Researcher: The target is an RCK N-terminal domain-containing protein from Haladaptatus, possibly just one domain of it: MSQPWKDTINDARQTGNPDTCIIGGDYVGHEIANRLVNKGVSVALVDTMPPSDPPPELTVHCGASLGLTELRRVNIHEGTTILSVCPEDGVNLLMAQLARTQFGVDRVIARVNDPRRVTAFKDLNIETVDAAAALGRLITERW

The starting binder is a nanobody: EVQLVESGGGVVQPGGSLRLSCVASRISISTIFFAWYRQTPGNQRDWLATILDSGTAFYADSVKGRFTVSRDNAKNTVYLQMNSLRPEDTALYYCRDFDDDYWGQGTLVTVSS

Here is the predicted structure of the unmutated complex.
């Protein structure tokens, strides 16, 4: 069940342009947001599952889906770094291209969940994090 | 082995239309992302469009509004519909299997007045 009461709760009152916009990722997105906020980064988070108790410094935008309408509410500008971190590679690729073409964003870092796709993302000049390699390394360090 | 075969290229006048096909063999395309690229002599391959397994598509600015990518999973085929063609669209056109990093051999499109 969606939580529609959060769709617009802070949009009209938000000001400023974020240094970083995090797109999706559920708990992964929440973790990144908390880490960057603790470093003093101005962060906006766009997700369909927002954190239940966000730090007051975090700007949260909740939508029923991830798309251009939701991104337009965030005040993204060409200097904003986009972190597209969904579990779906297609969504991450779509968000990266929307950020570039609609907002002129210079820097996008995308989570890539299927490692076979990393080369193709890089060929489109998208910085990547290979999720399988990263998680595999961390788990085996505890072995 | 996986094969991608492009077809549908040819000679067309400015303002004309062509439909390119990319037929895949030895794989099901139902879960695969595909992209179209083109190459002119002396240049690197330029990305034109991507189509996700869901059917969602997105385009380079140079072709947005003129080109449409689509897929027919039952025919194991990806299409590029090219409308309002210009002389600068003259190129060798390639499809790319995004997941397995395979390329076709290309099909030539010539737009001449």
């Amino acid at each position: 069940m969606s939580q529609p009461w959060k769709d617009t709760i802070n949009d009209a009152r938000q000001t400023g342009n974020p240094d970083t916009c995090i797109i999706g990722g559920d708990y992964v997105g929440h973790e990144i947001a908390n880490r960057l906020v603790n470093k003093g980064v101005s962060v906006a988070l766009v997700d369909t599952m927002p954190p239940s108790d966000p730090p007051p410094e975090l700007t949260v935008h909740c939508g029923a889906s991830l798309g251009l309408t939701e991104l337009r509410r965030v005040n993204i500008h060409e200097g904003t770094t986009i972190l597209s971190v969904c579990p779906e590679d297609g969504v991450n690729l779509l968000m990266a291209q929307l950020a570039r073409t609609q907002f002129g964003v210079d820097r996008v870092i995308a989570r890539v969940n299927d490692p076979r796709r990393v080369t193709a993302f890089k060929d489109l000049n998208i910085e990547t994090v290979d999720a399988a390699a990263a998680l595999g390394r961390l788990i085996t360090e505890r072995w | 082995e996986v094969q991608l075969v492009e077809s549908g290229g040819g000679v067309v006048q400015p303002g004309g239309s062509l439909r390119l096909s990319c037929v895949a063999s030895r794989i099901s395309i139902s879960t695969i992302f595909f992209a179209w690229y083109r190459q002119t002599p002396g240049n690197q391959r330029d990305w034109l469009a991507t189509i996700l397994d869901s059917g969602t598509a997105f385009y380079a600015d140079s072709v947005k509004g003129r080109f449409t990518v689509s897929r027919d999973n039952a025919k194991n085929t990806v299409y590029l519909q090219m409308n309002s063609l210009r002389p600068e669209d003259t190129a060798l056109y390639y499809c790319r299997d995004f997941d397995d990093d395979y390329w076709g051999q290309g099909t030539l499109v010539t737009v001449s007045s």

Where do they meet?

Modeller: On a helical surface of the target, where Gly90, Leu93, Leu94, Ala120, Phe121 and Leu124 offer nonpolar contacts alongside Asp89, Gln97, Arg116, Arg117, Thr119 and Asp123. The nanobody uses all three CDR loops and some framework, numbered here sequentially rather than by an antibody scheme. Every structure and change in binding is a prediction, not a measurement.

Researcher: The binder's Phe58, in CDR2, rests against the target's Leu93, Leu94 and Gln97. Give me a call on F58K: keep, cut or indifferent?

Modeller: Cut; predicted binding worsens sharply, and no reliable pose emerges. Burying lysine's charge against leucines is probably too costly.

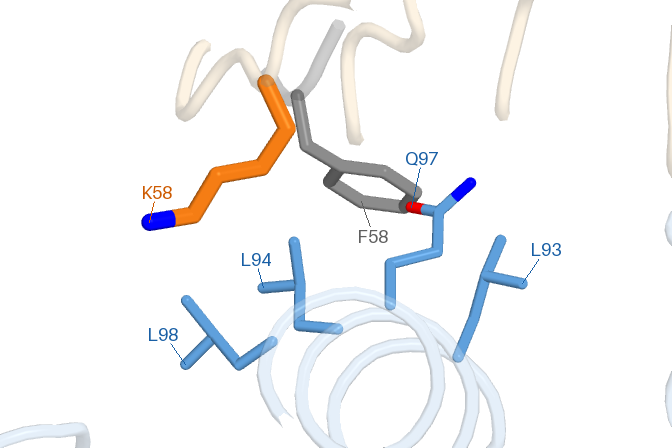
F58K near target Leu93, Leu94, Gln97 and Leu98, with the old side chain gray, the new one orange and target residues blue. In every panel, a dashed line is a polar contact in that particular model; the discussion ignores those that don't recur across predictions.

Researcher: Leu52, also in CDR2, touches the target's Gly90. Following L52F, how does the binder compare with the best design so far?

Modeller: It is predicted to bind far worse and cannot be placed with confidence. Glycine lets a partner approach the helix closely, and a rigid ring may not fit there.

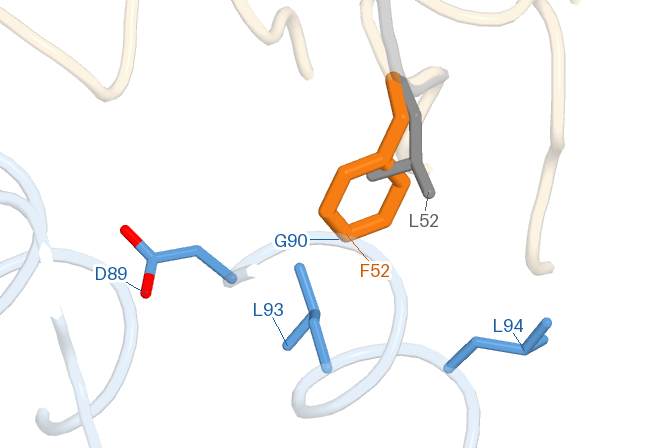
L52F laid onto the earlier design's pose, with target Asp89, Gly90, Leu93 and Leu94.

Researcher: Does L52N, which puts an amide at that Gly90 contact, outperform the best design so far?

Modeller: No, it falls far short in the prediction, with no settled pose. Asparagine is close to leucine in size, so its polarity is the likely problem.

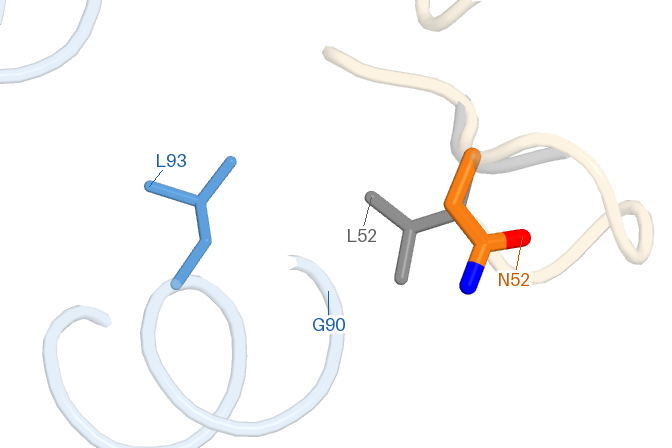
L52N laid onto the earlier design's pose, with target Gly90 and Leu93.

Researcher: If L52G removes the side chain facing the target's Gly90, which way would binding move?

Modeller: Steeply downward, the prediction says, and placement is again uncertain. Together, these variants suggest that the position needs a moderately sized hydrophobic group. Leu52 stays.

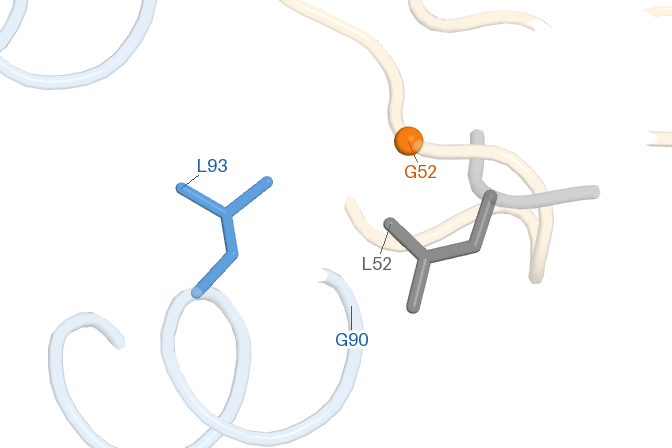
L52G beside target Gly90 and Leu93.

Researcher: Thr50 in CDR2 only grazes the target's Leu93. Does T50R improve complementarity?

Modeller: No, modelled binding is much worse, without a dependable pose. A light contact need not mean spare room, and arginine may be too long or too charged for this spot.

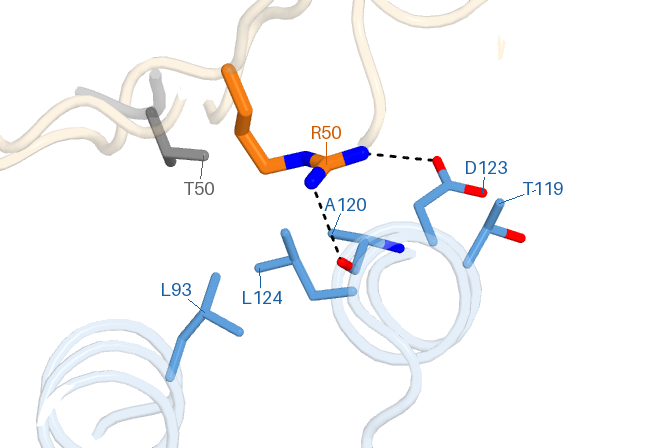
T50R with target Leu93, Thr119, Ala120, Asp123 and Leu124.

Researcher: Back to the binder's Phe58, lying on the target's Leu93, Leu94 and Gln97. What is your call on F58L?

Modeller: Keep; predicted binding improves, making this the best design so far. Leu58 meets the target's Leu94, Gln97 and Leu98. The binder's Trp47 gains contact with target Thr101, and its Thr50 forms a hydrogen bond to target Gln97, although its Asp100 loses a salt bridge to target Arg116. A smaller, still hydrophobic side chain may let its neighbours settle closer in this pose.

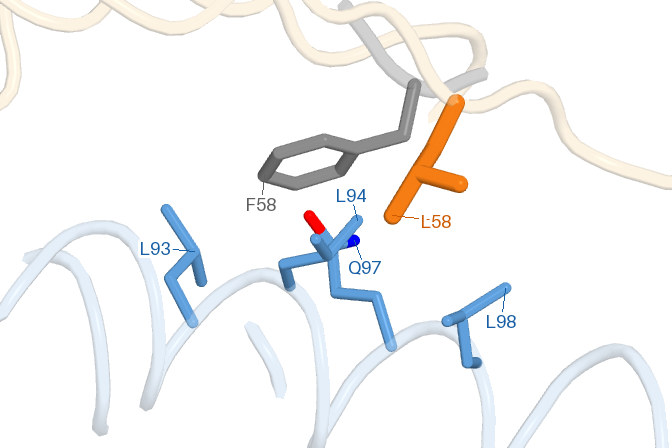
F58L with target Leu93, Leu94, Gln97 and Leu98.

Researcher: Asp99 in CDR3 forms salt bridges with the target's Arg116 and Arg117 and leans on the latter, but lies near its like-charged Asp114. How does D99V compare?

Modeller: It is expected to bind far worse. Val99 touches only the target's Arg116. The binder also loses the Thr50 hydrogen bond, Leu58's contact with target Leu98 and Arg96's with target Ala120. Pairing with the arginines apparently outweighs any repulsion nearby.

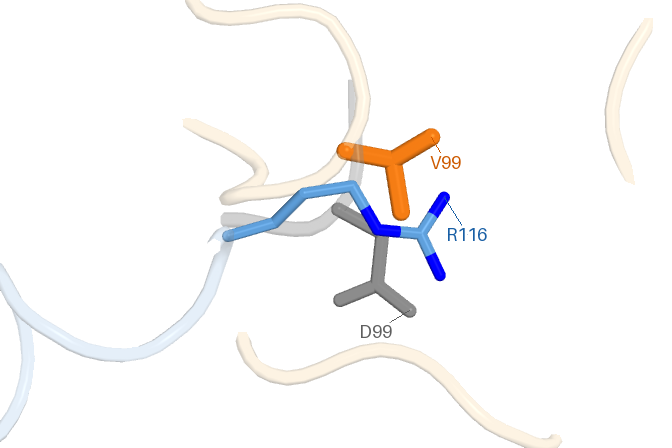
D99V beside target Arg116, with the old binder laid onto the new pose.

Researcher: Phe98 in CDR3 sits against the target's Leu93, Ala120 and Leu124. Is it fair to say F98D outperforms the best design so far?

Modeller: No, computed binding is far weaker, and no convincing arrangement appears. Aspartate probably gives up the ring's packing while forcing a charge onto nonpolar surface.

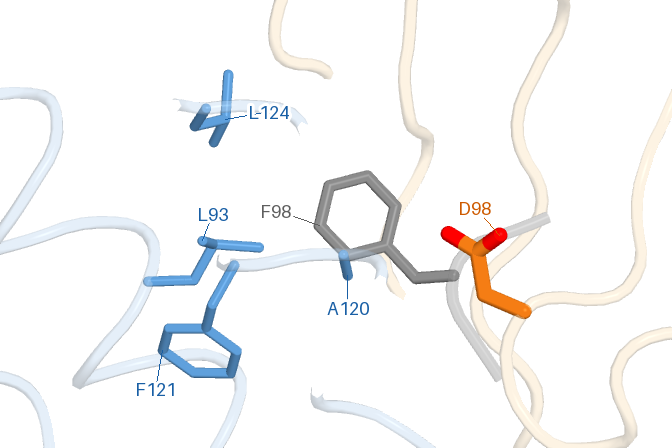
F98D with target Leu93, Ala120, Phe121 and Leu124.

Researcher: Phe33 in CDR1 contacts the target's Asp89, Gly90, Leu93 and Arg117. Suppose the binder acquires F33W: where does binding go?

Modeller: Upward, by the prediction, so F33W is carried forward with F58L. Trp33 keeps those contacts and adds the target's Ala120 and Phe121; the larger ring likely bridges the two helical stretches more fully. The pose also shifts. In the binder's framework, Tyr37 leaves target Leu124 to touch and hydrogen-bond with target Asp123, while Trp47 trades target Gln97 and Thr101 for Asp123.

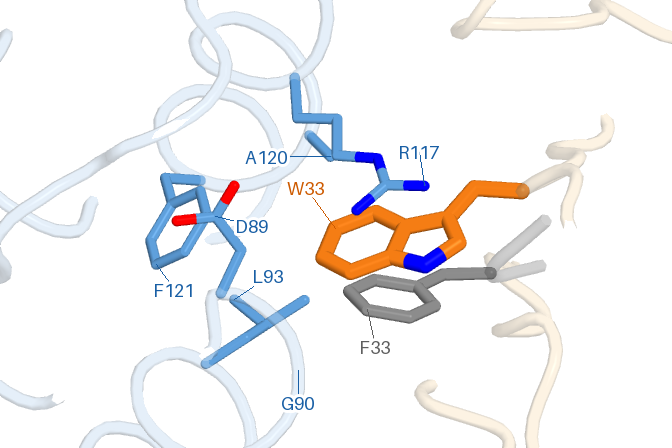
F33W with target Asp89, Gly90, Leu93, Arg117, Ala120 and Phe121.

Researcher: Arg96 in CDR3 now just brushes the target's Thr119. Does R96N improve the fit?

Modeller: No, predicted binding drops a long way, and the pose becomes uncertain. That faint contact does not explain so large a loss.

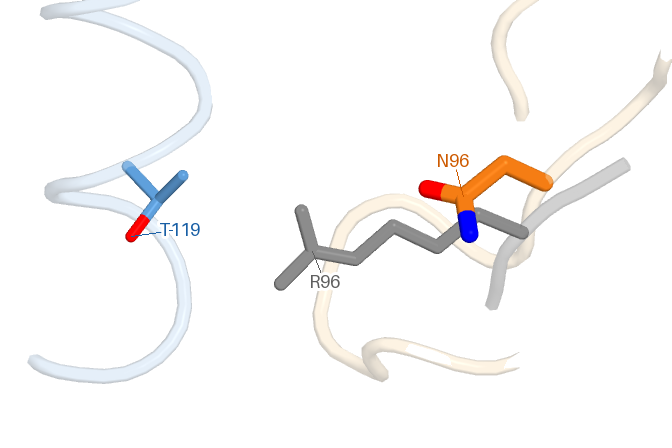
R96N beside target Thr119.

Researcher: The binder's Leu58 now lies against the target's Leu93, Gln97 and Leu124. Keep, cut or indifferent on L58I?

Modeller: Indifferent; modelled binding is about flat, so Leu58 stays. Isoleucine holds the same contacts and adds the target's Leu94. The two similar hydrophobic side chains seem to serve about equally well.

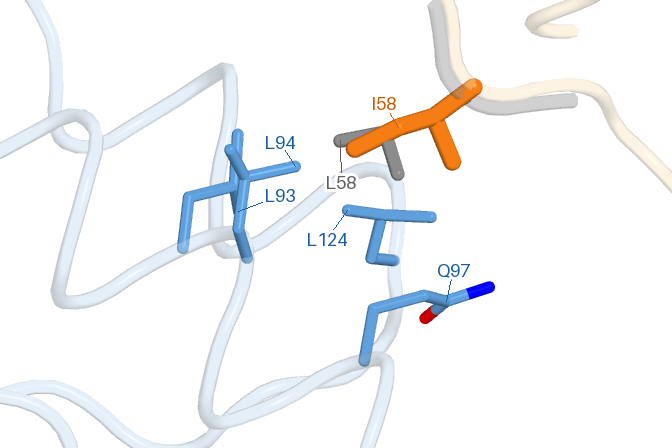
L58I with target Leu93, Leu94, Gln97 and Leu124.

Researcher: Take R96M and D99Y together. The binder's Arg96 skims target Thr119. Its Asp99, still near target Asp114, touches Arg116, makes a backbone hydrogen bond to it and forms a salt bridge with Arg117. How does this variant compare?

Modeller: It is predicted to bind worse than the best design so far. Met96 has no consistent target contact, and Tyr99 simply rests on the target's Arg116. Losing the salt bridge is a plausible cause, but the mutations' effects cannot be separated.

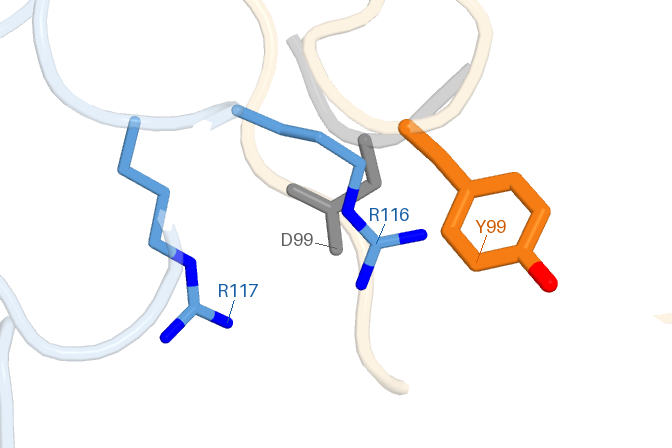
D99Y with target Arg116 and Arg117.

Researcher: The binder's Leu58 touches target Leu93, Gln97 and Leu124, and its Phe98 touches target Thr119 and Ala120. Does L58F with F98Y outperform the best design so far?

Modeller: Yes, it does in the prediction, and both mutations are kept. Phe58 retains leucine's contacts and adds the target's Leu94. Tyr98 preserves the ring's packing and adds a hydrogen bond to the target's Asp123. Either could contribute, and neither appears alone in this background. Leucine's earlier advantage at 58 may have depended on the earlier pose.

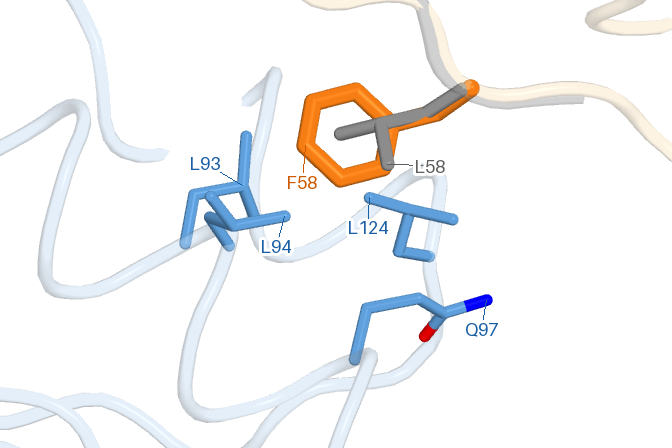
L58F with target Leu93, Leu94, Gln97 and Leu124.

Researcher: The binder's Phe58 covers target Leu93, Leu94, Gln97 and Leu124, while its Asp99 touches target Arg116 and pairs with Arg117. Which direction would F58D plus D99K take binding?

Modeller: Far downward in the model, leaving no trustworthy pose. One mutation puts a charge among leucines, and the other points a positive charge at arginines. Both could hurt, though their shares are unknown.

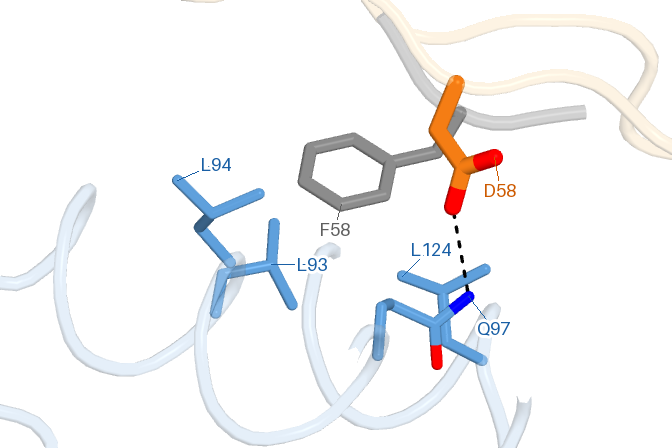
F58D with target Leu93, Leu94, Gln97 and Leu124.

Researcher: The binder's Trp33 spans target Asp89, Gly90, Leu93, Arg117, Ala120 and Phe121. Its Tyr98 meets target Thr119 and Ala120 and hydrogen-bonds to Asp123. Do W33K and Y98K together improve complementarity?

Modeller: No, expected binding is much poorer, and the binder finds no clear placement. Despite the target's nearby aspartates, lysines probably cannot replace the packing of two rings. Neither mutation can be blamed individually.

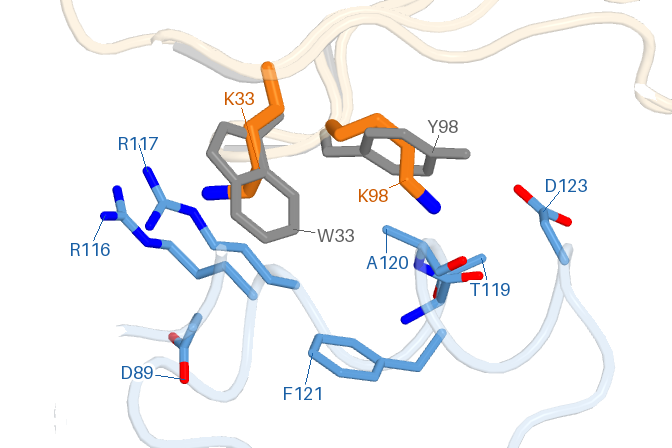
W33K and Y98K laid onto the earlier design's pose, with target Asp89, Arg116, Arg117, Thr119, Ala120, Phe121 and Asp123.

Researcher: Which design is best overall?

Modeller: The one carrying F33W and F98Y, with position 58 back at its original phenylalanine. It is predicted to bind far better than the start, with a confidently modelled interface: EVQLVESGGGVVQPGGSLRLSCVASRISISTIWFAWYRQTPGNQRDWLATILDSGTAFYADSVKGRFTVSRDNAKNTVYLQMNSLRPEDTALYYCRDYDDDYWGQGTLVTVSS

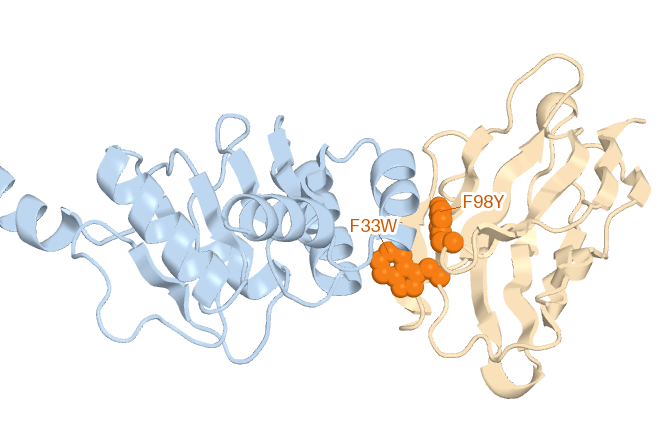
The whole final complex, with the target pale blue, the binder pale orange and the side chains changed by F33W and F98Y as orange spheres.

Researcher: So what does this target want from a binder?

Modeller: The predictions favor hydrophobic packing across its helices, with polar partners for its charged residues. On the binder, that means tryptophan at 33, reaching from target Gly90 to Phe121, and leucine at 52 against that glycine. Position 58 needs a hydrophobic side chain for the target's leucines, with the best shape perhaps depending on the pose. Position 98 suits an aromatic ring, and tyrosine there can join the framework's Tyr37 in hydrogen-bonding to target Asp123, which the binder's Trp47 also touches.

They also favor keeping the binder's Asp99 opposite target Arg116 and Arg117, and keeping its Arg96 despite a modest contact. What they disfavor is charge at 58 or 98, lysines replacing the rings at 33 and 98 together, arginine at 50, loss of the acid at 99, and a bulkier, polar or absent side chain at 52.